# Side-chain swaps in a minibinder against 3-hydroxyacyl-ACP dehydratase

The target was 3-hydroxyacyl-ACP dehydratase from Holophagaceae.

Target sequence: MPFPGELRAKAGDPGTFALQVEENHPAFEGHFPHEPILSGLIQVDWAIRLGREVFACPGTFQGLEHLKFQAPIRPEEPLELDLTWDAAAGHLEFCYSGREGRKSQGIAVFRPTP

Starting binder sequence: RPLDPNDPEDKKILHEGMREALQKLVDILSRGESEESQRQVRELEEKYAPYTELVVLYGTDEFKVRLQ

Backbone model:
Amino acid sequence: MPFPGELRAKAGDPGTFALQVEENHPAFEGHFPHEPILSGLIQVDWAIRLGREVFACPGTFQGLEHLKFQAPIRPEEPLELDLTWDAAAGHLEFCYSGREGRKSQGIAVFRPTP
Amino acid sequence: RPLDPNDPEDKKILHEGMREALQKLVDILSRGESEESQRQVRELEEKYAPYTELVVLYGTDEFKVRLQ
């Protein structure tokens, strides 16, 4: 799934992104019958892919912890994605937030290369 | 029949269905990024759409999923 067209790292804070998912983005095709909502699987996929671009996240991806979805992400909604890398633990923490609060969060776990 | 996220049994079914989808996502992503992995994620989305919709709309308990 391609990244949204509106995706920009904040100056001086390489782990924080301002983003907005365009209404015609492929992620909303057939998702979902009642209204367009960004799937939780895509939220995880984008967070990991961006985290690896910013921090490399060396090692093998092992799983997800503390993953929780609290509110839906809708088209054209201004969002912030916060990524934090703890190299000692091999943890990529991610958090999607909107203007009214948190949308989702979780930890991607990597096994460090010896 | 439609899942009712307020029914305790349906809530368990929703959580287990999403956990299964997340397990498959972890398996796909552990192999690295490629055109094949992106195709597999799209297929996973189509297969598990009923669970991924309700999870983001109503929320559930936290998930913990590890590569086997």

All structures and effects on binding here were computed, not measured, and reflect how a prediction model judged each interface.

## Trial 1: E33P

Binder loop residue E33, which lay against target R49 and formed a salt bridge with it, was swapped for proline. The predicted interface was plausibly as stable as before.

P33 made no lasting contact with the target, which suggests that the salt bridge had contributed little. The starting design remained the baseline.

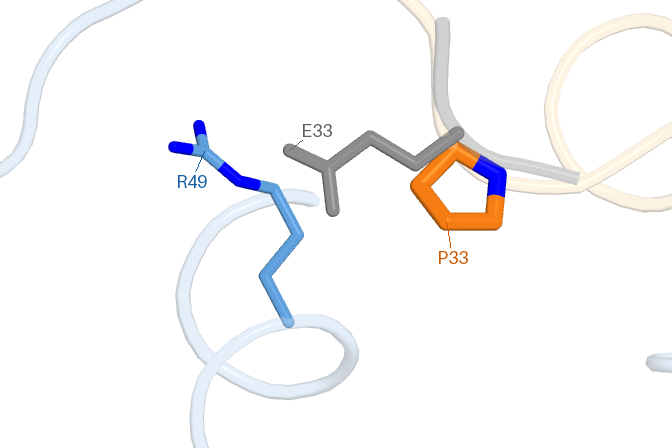
E33P near target R49, with the old side chain in gray, the new one in orange and target residues in blue. Each close-up shows one of several predicted models, with close polar atoms joined by dashes; only those that persist from model to model count as bonds in the text.

## Trial 2: V26I

V26, in the binder's first helix, rested on target F61, G63 and L64. The prediction for V26I: no change in binding.

Isoleucine touched the same residues, so this patch apparently had room for an extra methylene but offered nothing in return. The baseline kept valine.

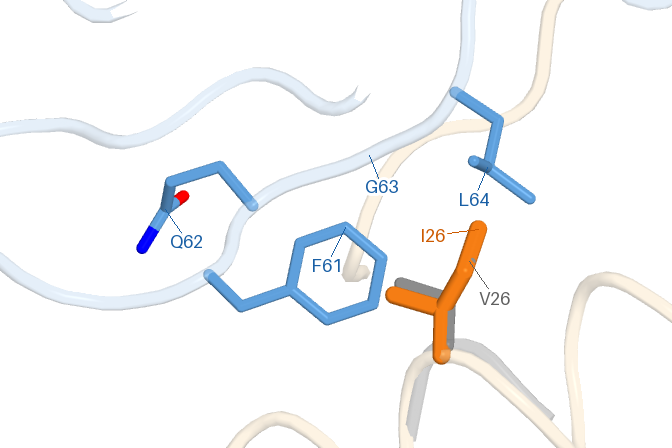
V26I beside target F61, Q62, G63 and L64.

## Trial 3: E33W

This swap put tryptophan in place of binder E33, the loop partner of target R49. The binder bearing E33W was predicted to stick to the target about as well as the baseline.

W33 still leaned on R49, though without a salt bridge. As with proline, the charge seemed dispensable, and the large ring brought no evident benefit. The swap was not kept.

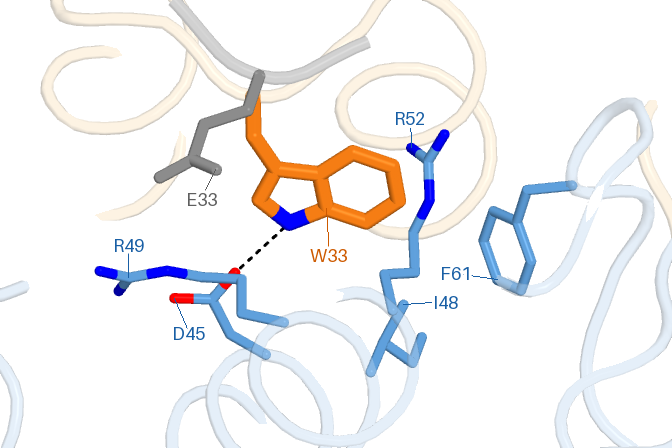
E33W with target D45, I48, R49, R52 and F61.

## Trial 4: F63V

F63, on the binder's strand, formed backbone hydrogen bonds with target H66 and L67 and laid its ring against L67 and F69. Taken on its own, F63V appeared to disfavor binding in the model.

Valine preserved the backbone pairing but lost the side-chain packing. Binder M18 also lost touch with target L41, and binder V55 with target F69, although binder T60 gained hydrogen bonds to the F69 backbone. Those bonds probably could not make up for the missing hydrophobic contact, and F63 stayed.

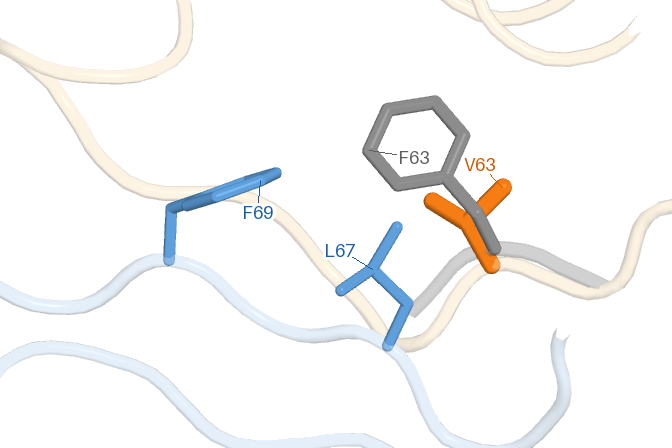
F63V next to target L67 and F69.

## Trial 5: T60S

Binder loop residue T60, which only grazed target K68 and F69, became serine. The predicted interface was plausibly more stable, and T60S entered the baseline.

S60 hydrogen-bonded to the backbone of target F69 through both its own backbone and its hydroxyl, while binder M18 lost its contact with target L41. Threonine had made similar bonds when F63 was trimmed to valine. One reading is that serine, lacking the methyl branch, let the loop settle against the target with the F63 ring still in place.

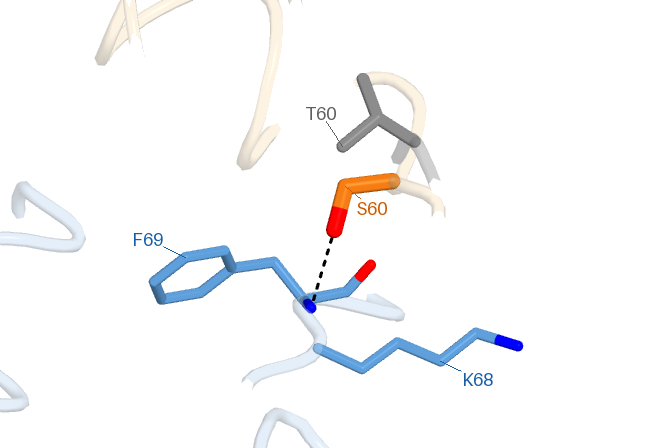
T60S alongside target K68 and F69.

## Trial 6: E33D

In the new baseline, binder E33 paired with target R49 but also sat near the like charge of target D45. The computed verdict on E33D: no change in binding.

The shorter aspartate kept the salt bridge, while losing both the packing on R49 and the close approach to D45. Together with proline and tryptophan, this pointed to a permissive loop position. The baseline retained E33.

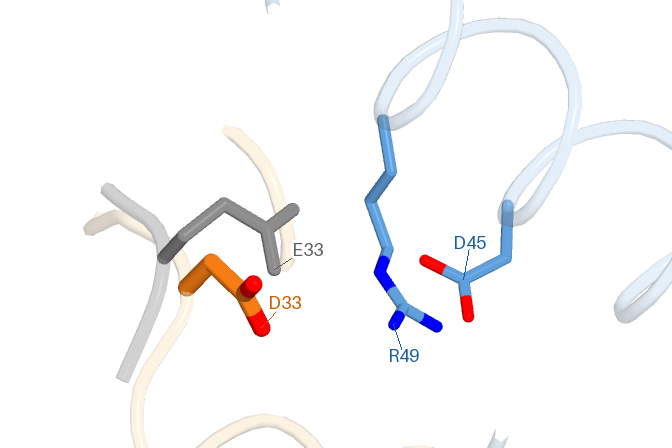
E33D near target D45 and R49.

## Trial 7: V41I

V41, in the binder's second helix, made only glancing contact with target D45. With V41I, the binder was expected to hold the target about as well as the baseline.

Isoleucine likewise just brushed D45, an acidic residue with little to offer a larger hydrophobe. Elsewhere, binder Q38 gained a hydrogen bond to target D45 and binder V56 reached target P72, without apparent benefit. The swap was dropped.

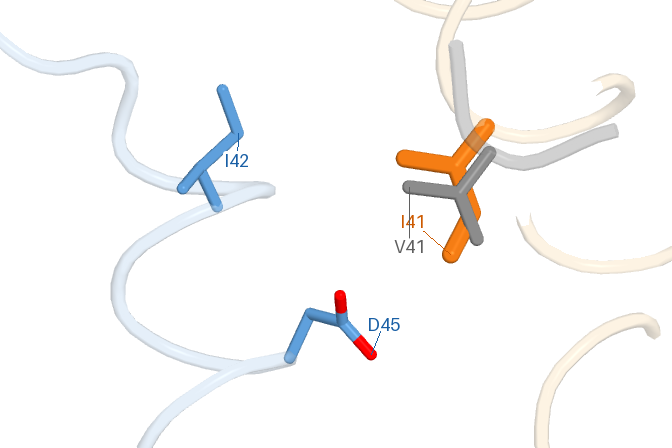
V41I with target I42 and D45.

## Trial 8: E62F

Binder loop residue E62 hydrogen-bonded to target H66 and lay against both H66 and K68. By itself, E62F appeared binding-neutral in the prediction.

Phenylalanine kept the packing and gave up the hydrogen bond. Either that bond was worth little or the ring compensated for it, and the contacts could not tell these apart. E62 was retained.

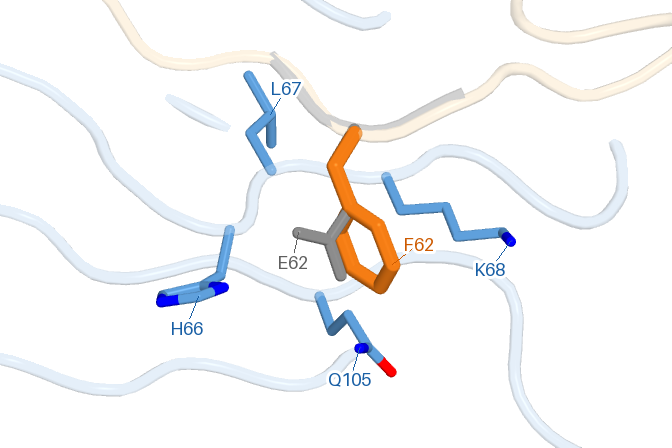
E62F beside target H66, L67, K68 and Q105.

## Trial 9: L25W

L25, in the binder's first helix, sat on target L41 and V44. After L25W, the modelled interface was plausibly as stable as before.

Tryptophan held those contacts and extended to target D45 and L64, and binder V65 also came to rest on L64. However, binder A21 lost target L41, and binder E33 parted from target R49. The gains may have been offset by the rearrangement needed to house the ring. The baseline kept leucine.

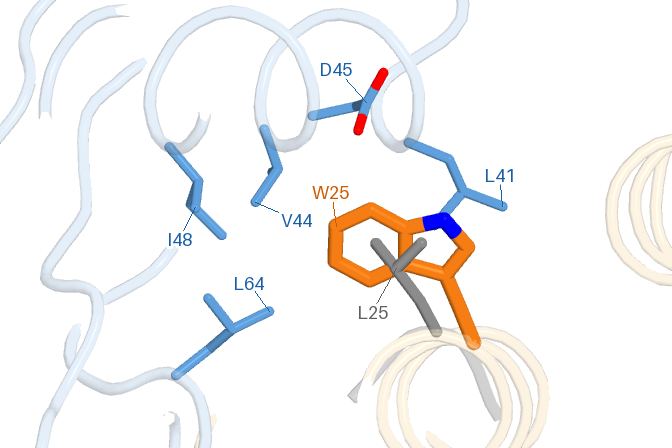
L25W among target L41, V44, D45, I48 and L64.

## Trial 10: L22H

L22, a turn earlier in the same binder helix, nestled against target L41 and L67. The prediction for L22H: a worse binder.

Histidine touched both leucines and added target F69, and the binder's second helix picked up contacts with target I37, S39 and D45. But binder F63 lost its backbone bond to target H66, while binder V55 and L57 lost target F69 and I37, respectively. A polar ring in this greasy patch probably carried a desolvation cost and disturbed the strand pairing nearby. L22 stayed.

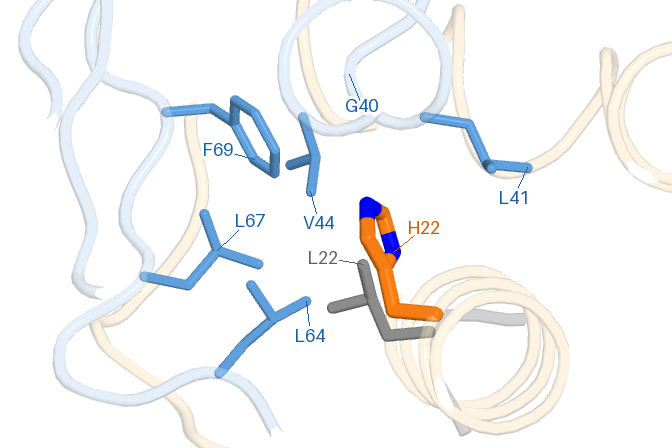
L22H with target L41, V44, L64, L67 and F69.

## Trial 11: L57E

L57, late in the binder's second helix, touched target I37 and P72. The binder carrying L57E was predicted to stick about as well as the baseline.

Glutamate merely skimmed target H34, I37 and P72, while binder V56 took up packing on P72. Binder E45 lost a hydrogen bond to target H31, and binder V55 lost target F69. Position 57 probably lay near enough to the rim for a charge to stay solvated. The swap was not carried forward.

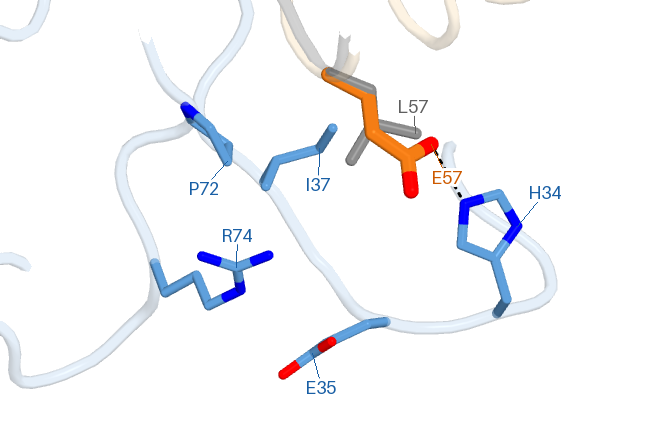
L57E near target H34, E35, I37, P72 and R74.

## Trial 12: K64R

K64, on the binder's strand, rested against target E65. Taken alone, K64R appeared to leave predicted binding unchanged.

Arginine kept the positive charge but made only faint contact with target L64 and E65. Neither side chain formed a salt bridge there, which may explain why the choice mattered so little. K64 remained in the baseline.

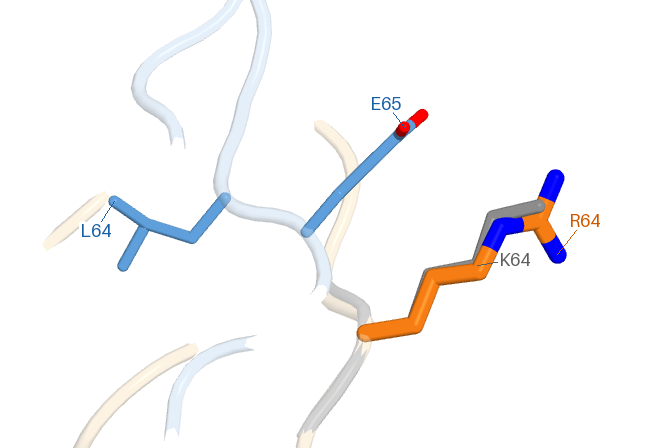
K64R next to target L64 and E65.

## Trial 13: T52I

T52, in the binder's second helix, touched only target L41. With T52I, the computed interface was plausibly more stable, and the swap joined T60S in the baseline.

Isoleucine kept L41 and also reached target F32 and S39. It is beta-branched like threonine but has an ethyl group in place of the hydroxyl, so it likely filled a largely nonpolar gap without displacing its neighbors.

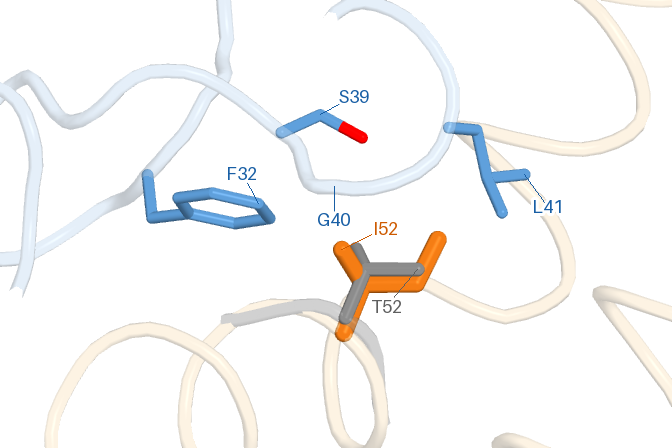
T52I among target F32, S39, G40 and L41.

## Trial 14: E45Y

E45, also in the binder's second helix, hydrogen-bonded to target S39, made a backbone hydrogen bond to H31, and fitted against H31, L41 and I42. The computed call on E45Y: a far worse binder.

Tyrosine retained the H31 and I42 contacts but lost the S39 bond and the L41 packing, while binder V56 gained target P72. The carboxylate probably satisfied a polar site that the bulky, rigid ring could not engage in the same way. The baseline kept E45.

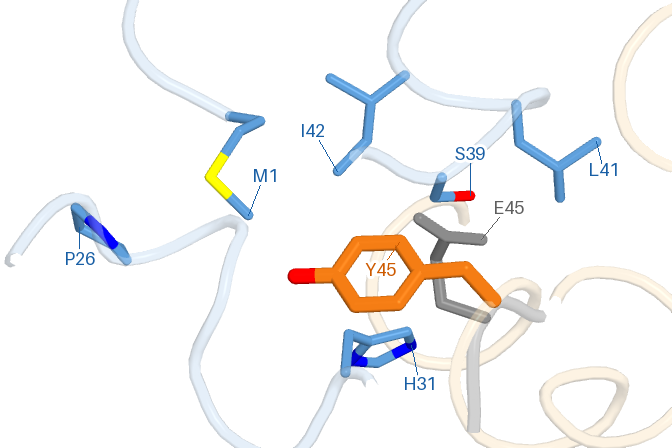
E45Y with target H31, S39, L41 and I42.

## Trial 15: L67M

Binder L67, in the loop after the strand, paired backbone to backbone with target Q62 and also leaned on it. The binder bearing L67M was expected to stick as well as the baseline.

Methionine reproduced both interactions, and binder V65 gained packing on target L64. The backbone bond, available to either residue, probably mattered more than side-chain shape. The swap was left out.

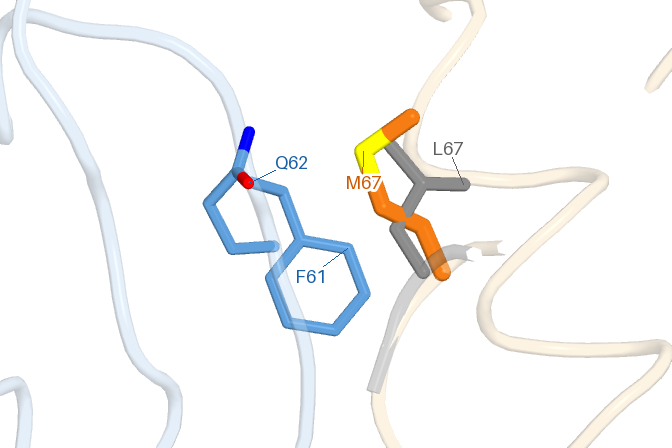
L67M beside target F61 and Q62.

## Trial 16: L44Y

L44, in the binder's second helix, pressed against target L41. On its own, L44Y appeared to weaken predicted binding.

Tyrosine found no consistent contact with the target, and the adjacent binder E45 lost its packing on target I42. The ring was perhaps too large for the space beside L41 and turned away. L44 was retained.

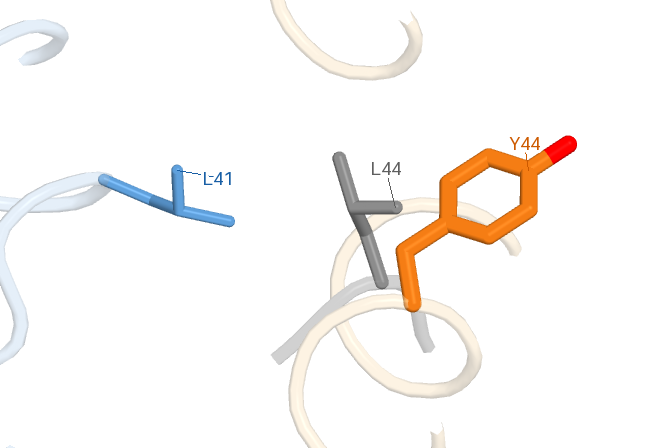
L44Y near target L41.

## What the predictions favor

The best design overall carried T60S and T52I. It was predicted to bind far better than the start, with a confidently modelled interface.

Final binder sequence: RPLDPNDPEDKKILHEGMREALQKLVDILSRGESEESQRQVRELEEKYAPYIELVVLYGSDEFKVRLQ

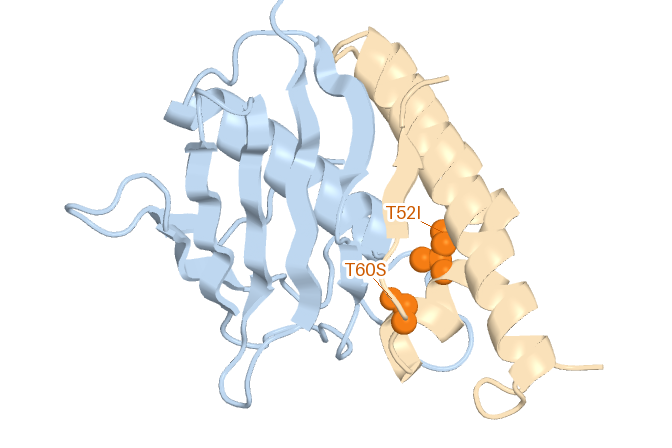
The final complex, with the target in pale blue, the binder in pale orange and the T52I and T60S side chains as orange spheres.

The predictions favor a snug hydrophobic face around target F32, L41, L67 and F69. On the binder, that means leucine at 22 and 44, isoleucine at 52 and phenylalanine at 63. They also favor well-placed polar groups, with binder E45 bonding to target S39 and a small serine at 60 meeting the backbone of target F69. That serine extends the backbone pairing that binder F63, V65 and L67 make along the target's Q62 to L67 stretch.

Binder position 33 accepted very different side chains, and the single swaps at 25, 26, 41, 57, 62, 64 and 67 made little predicted difference, so extra bulk or contact was no guarantee of a gain. The changes the predictions argue against are a polar ring at 22, a short side chain at 63, tyrosine at 44 and, above all, trading the glutamate at 45 for a bulky aromatic.